Side-chain swaps in a minibinder against a sensory rhodopsin transducer

The starting design is a helical minibinder of 79 residues, modelled with its second and third helices against strands and neighbouring loops of a bacterial sensory rhodopsin transducer. Every structure and binding outcome here is computed, not measured.

Target sequence: MTKHGAKIWYFVDGYLPEKIGSGPMEAHEALMILNPNAAAATVLLDFYFENKDPVKGIEVIVGAERVRALRLDHPGDIGDLKIPSLTQYSLRLRSDVDVVAQFGRLDTTQVNMAYYSCAGFCTSSENNEANK

Starting design: MSFDELVSPEDAARLSRLIAEALARHPDDDAARQVKYGFRAARFDGDASYLIRVLRRYLREGKRDTRELRRLARRLLAQ

Helix 2 of the binder supplies most of the interface. Its R33 forms a salt bridge with target D80, Y37 lies across target V55, G57, I58 and G79, and R40 leans on target E59. Further along, binder A41 meets target K56, F44 rests against target L44 and R94, and D45 pairs with that same arginine. From helix 3, Y50 hydrogen-bonds to the target backbone at P54 and K56. Each trial alters the best design so far, called the parent.

1. Binder D45, on helix 2, makes a salt bridge with target R94. What does D45W do?

Prediction: Computed binding goes down, and the parent stays. The tryptophan lies against target R94 and N131, and binder F44 picks up target T42 and D96, while binder A41 loses target K56. The added surface apparently does not repay the loss of the charge pair.

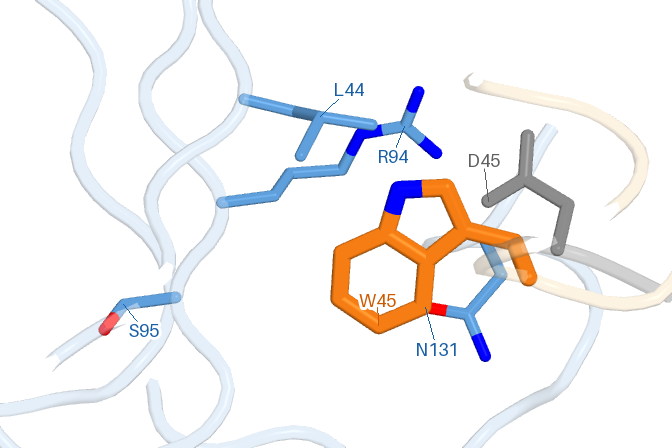
D45W beside target L44, R94, S95 and N131, with the old side chain in gray, the new one in orange and target residues in blue. Here and below, any dashes link polar atoms that lie close in one sampled model; the text counts only contacts that most of the models share.

2. The ring of binder F44, also on helix 2, sits against target L44 and R94. How does F44Y compare?

Prediction: The swap is predicted to be neutral and is not kept. Tyrosine touches the same target residues, which suggests that the ring does the work and the hydroxyl adds little.

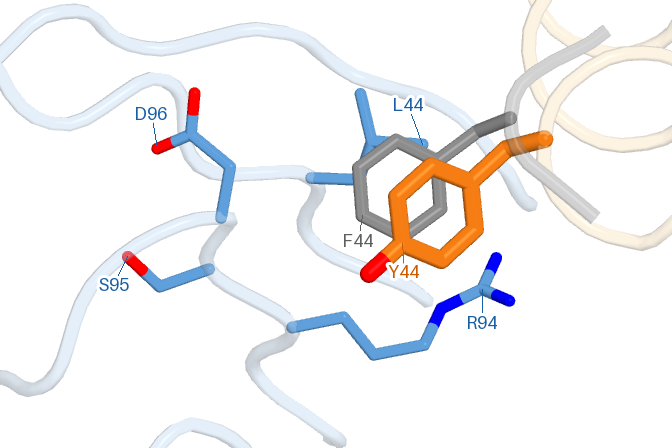
F44Y with target L44, R94, S95 and D96.

3. D45E lengthens the binder's acidic partner for target R94 by one carbon. Does the extra reach matter?

Prediction: Computed binding is essentially unchanged, so aspartate remains. Glutamate forms the same salt bridge, and in this parent either acid seems able to serve.

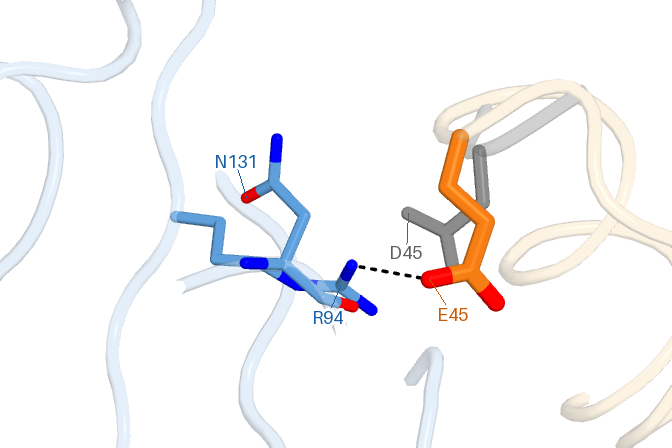
D45E with target R94 and N131.

4. Binder Y37 covers target V55, G57 and I58 and hydrogen-bonds to the backbone of G79, while binder Y50 bonds to the backbone of target P54 and K56. What follows from Y37H and Y50L together?

Prediction: The pair underperforms badly in silico and is dropped. The variant has no reliable modelled placement on the target. Leucine cannot make the hydrogen bonds of a tyrosine hydroxyl, which is one possible cause, but this trial cannot divide the blame between the swaps.

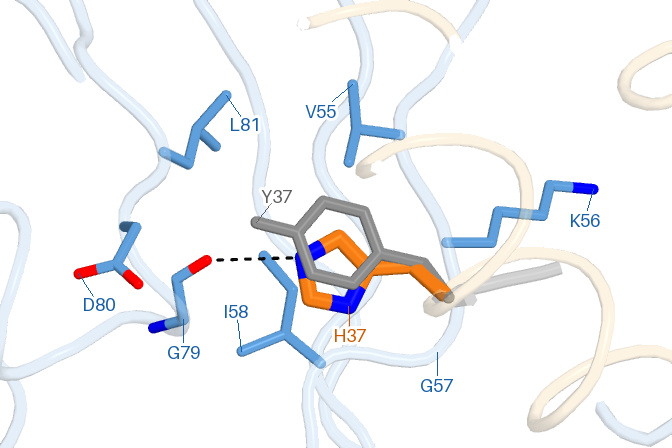
Y37H with target V55, K56, G57, I58, G79, D80 and L81.

5. D45H puts an imidazole ring where the binder's carboxylate meets target R94. How does it fare?

Prediction: The swap is predicted to be strongly deleterious, and the parent stands. No trustworthy pose emerges. Histidine is mostly uncharged at neutral pH, so it probably gives up the attraction to the arginine while offering less surface than tryptophan does.

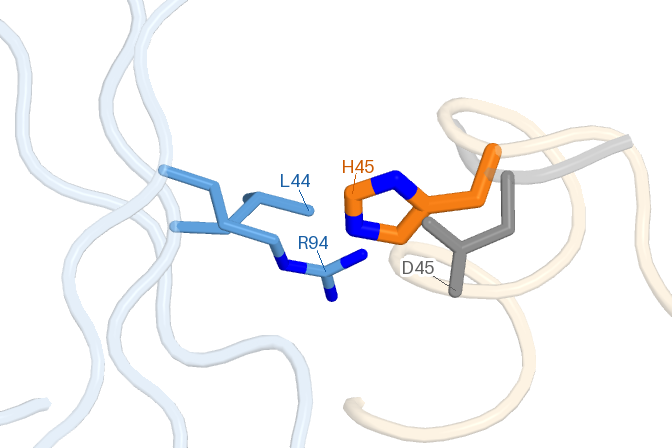
D45H, laid onto the earlier design's pose, with target L44 and R94.

6. Y37S removes the helix 2 ring that spans target V55, G57, I58 and G79, along with its hydrogen bond to the G79 backbone. What is the effect?

Prediction: Computed binding goes up, and this variant becomes the parent. Serine hydrogen-bonds to the backbone of target K56 and touches G57 and I58. Binder R40 gains a bond to the target G57 backbone and a salt bridge with E59, and binder Y50 now reaches target V55. A small polar side chain may let the helix settle closer to the strand.

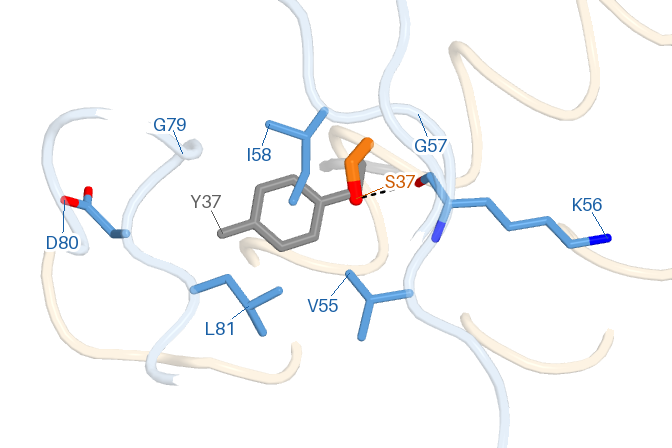
Y37S with target V55, K56, G57, I58, G79, D80 and L81.

7. Binder A41, a turn further along helix 2, touches target K56. What comes of adding a hydroxyl through A41S?

Prediction: The swap is predicted to boost binding and is carried forward. Serine keeps the contact with K56 and adds a hydrogen bond to target R94. Binder F44 gains target S95, although binder R40 loses a contact with target L44. The likely benefit is a new polar link to the arginine for very little added bulk.

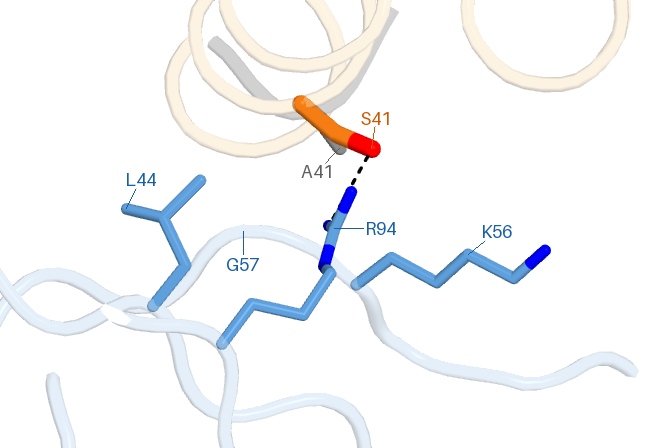
A41S with target L44, K56, G57 and R94.

8. Binder F44 now lies against target L44, R94, S95 and D96. What happens with F44I, another hydrophobic side chain?

Prediction: Computed binding falls sharply, and phenylalanine is retained. The model cannot place this variant with confidence. Since tyrosine is tolerated in trial 2, the site seems to need a flat aromatic ring, which a shorter, branched side chain cannot imitate.

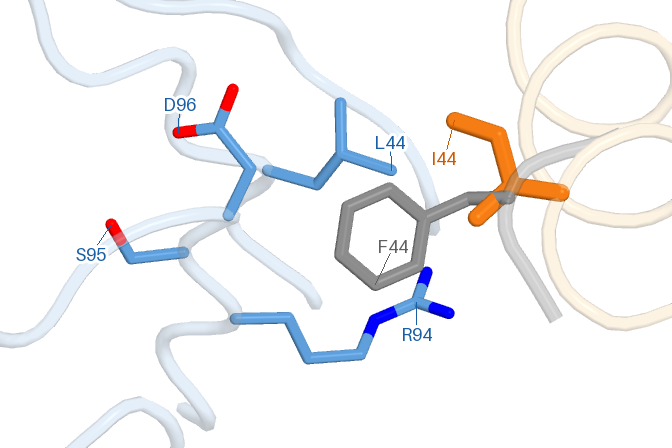
F44I with target L44, R94, S95 and D96.

9. In the present parent, R33 on the binder's helix 2 rests against target D80 in a loop. What does R33T change?

Prediction: It is predicted to diminish binding and is set aside. Threonine only grazes target G79, and binder S37 loses its hydrogen bond to the target K56 backbone. Arginine's length and positive charge probably suit the acidic loop and help steady this end of the helix.

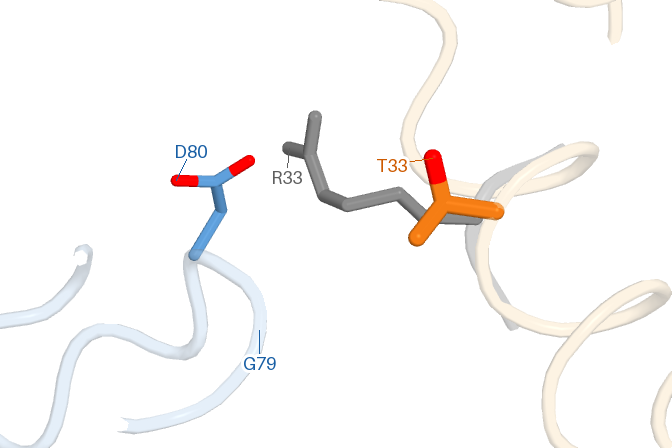
R33T with target G79 and D80.

10. Binder D45 still pairs with target R94, but the parent now carries S37 and S41. How does D45E do in this setting?

Prediction: It underperforms by a wide margin in silico, so D45 stays. The salt bridge survives, and binder F44 loses target S95, a small change that hardly explains so large a drop. With binder S41 also holding R94, there may be less room for a longer acid. The contrast with trial 3 shows that a swap's outcome can depend on its parent.

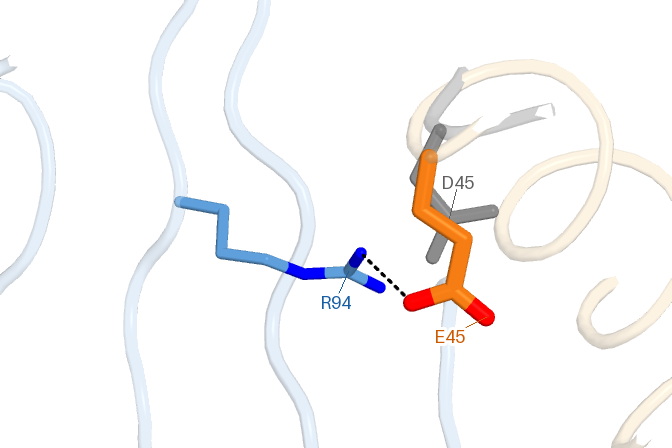
D45E with target R94.

11. Binder Y50, on helix 3, lies along target P54, V55 and K56 and bonds to the backbone of P54 and K56. What is the result of Y50R?

Prediction: Computed binding drops steeply, with no dependable pose, and the swap is discarded. Arginine can donate hydrogen bonds, but it lacks the rigid ring that presumably positions the tyrosine hydroxyl. It would also bring a positive charge near target K56.

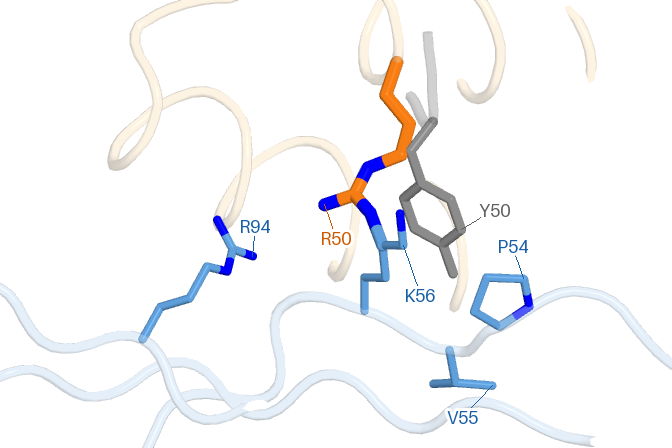
Y50R with target P54, V55, K56 and R94.

12. Binder A20, on helix 1, has no lasting contact with the target, and Q34, on helix 2, only brushes target V55. What do A20D and Q34N do together?

Prediction: The pair outperforms the parent in silico, and both swaps are kept. D20 makes no lasting contact either, and N34 brushes V55 much as glutamine does. The contacts do not explain the gain, and neither swap can be credited alone.

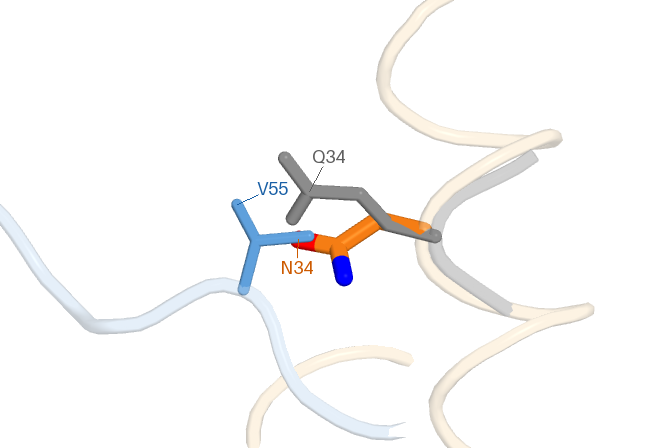
Q34N with target V55.

13. By this stage binder R40, on helix 2, simply leans on target E59. How does the much shorter side chain of R40T fare?

Prediction: The swap is predicted to be beneficial and joins the parent. Threonine gives up E59 and nestles against target L44, which binder F44 also touches. A compact side chain with a methyl group plausibly suits this hydrophobic spot better than a long, flexible, charged one.

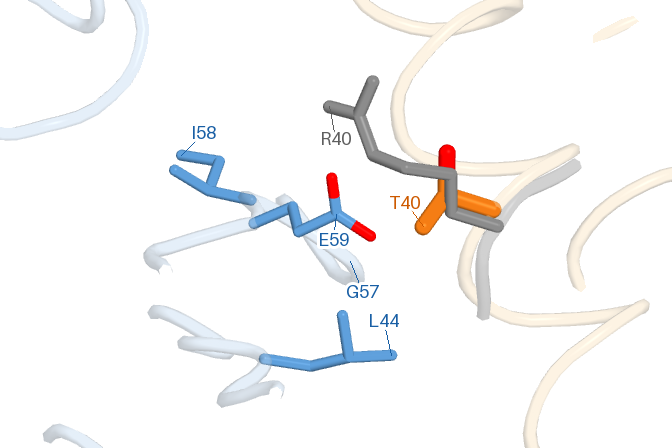
R40T with target L44, G57, I58 and E59.

14. Binder S2 sits in a loop with no steady hold on the target, while S37 bonds to the target K56 backbone and touches G57. What follows from S2N combined with S37Y?

Prediction: Computed binding goes down, and neither swap is adopted. N2 likewise has no steady contact. The tyrosine covers target V55, G57 and I58 and bonds to the G79 backbone, but the bond to K56 is gone. Position 37 is the likelier cause, though the pair cannot establish that.

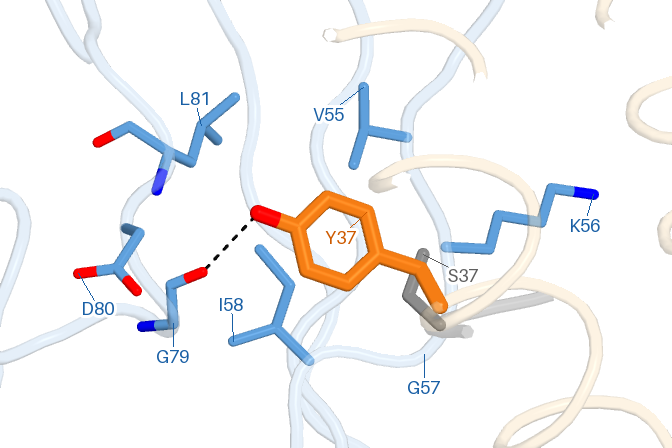
S37Y with target V55, K56, G57, I58, G79, D80 and L81.

15. What does S37Y do alone, replacing the binder serine that meets target K56 and G57?

Prediction: This variant also underperforms in silico, leaving serine in place. Tyrosine regains its original contacts with target V55, G57, I58 and G79, including the G79 backbone bond. It is thus enough to lower computed binding without S2N. As in trial 6, a close hydrogen bond to the strand appears to be worth more than broad coverage.

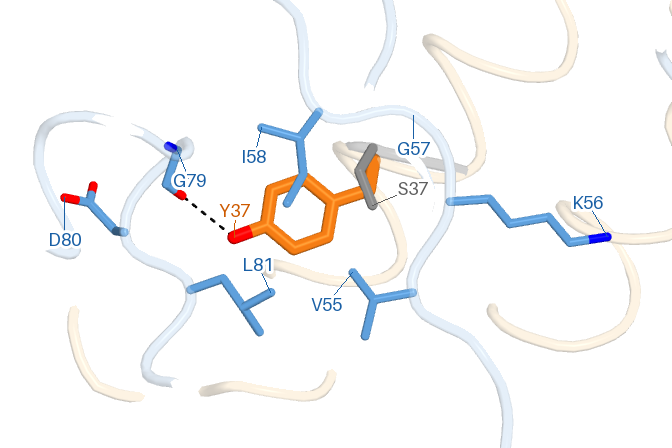
S37Y with target V55, K56, G57, I58, G79, D80 and L81.

16. S37V puts a small hydrophobic side chain where binder S37 bonds to target K56 and touches G57. What is the outcome?

Prediction: The swap is predicted to diminish binding greatly and is not taken up. Valine touches target K56, G57 and I58 but makes no hydrogen bond. Serine and tyrosine each offer the target backbone a hydroxyl, so valine may fare so poorly because it covers polar backbone groups without satisfying them.

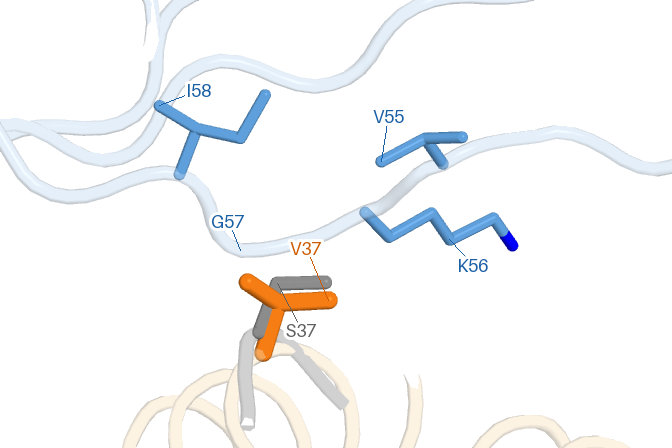
S37V with target V55, K56, G57 and I58.

17. Binder Y50 still lines target P54, V55 and K56 and bonds to the backbone there. How does Y50T, with its hydroxyl on a shorter side chain, compare?

Prediction: Computed binding plunges, no convincing pose is found, and the parent is kept. Threonine is probably too short to reach the target backbone from helix 3. Taken with Y50R, this suggests a need for both the ring and the hydroxyl at its tip.

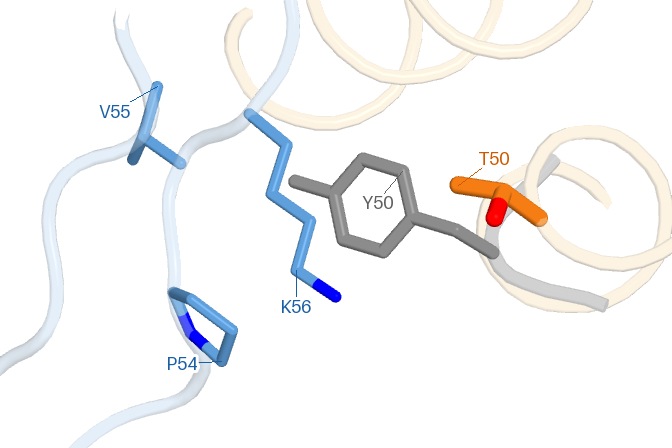
Y50T with target P54, V55 and K56.

The best design overall comes from trial 13 and carries A20D, Q34N, Y37S, R40T and A41S. It far outperforms the starting design in silico, and its interface is predicted with confidence.

Final design: MSFDELVSPEDAARLSRLIDEALARHPDDDAARNVKSGFTSARFDGDASYLIRVLRRYLREGKRDTRELRRLARRLLAQ

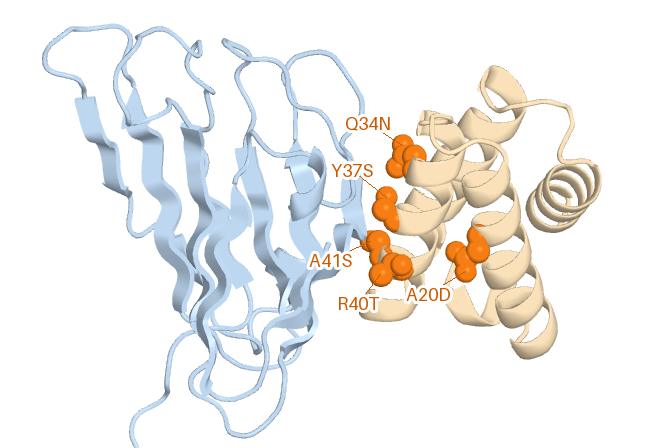
The whole final complex, with the target in pale blue, the binder in pale orange and the side chains that differ from the start as orange spheres.

For this target, the predictions favor hydrogen bonds to the backbone around its P54 and K56, supplied by a tyrosine at binder position 50 and a serine at 37. Around target L44 and R94, they favor an aromatic ring at binder 44, a compact threonine at 40, a serine at 41 that bonds to the arginine, and an aspartate at 45 that pairs with it. Binder R33 is favored opposite target D80, and the final model also shows an untested salt bridge from binder R53 to target D53.

The predictions weigh against replacing Y50, losing the ring at 44, shortening R33, or putting tyrosine or valine at 37. At 45 they disfavor tryptophan and histidine, and even glutamate once the serines at 37 and 41 are in place.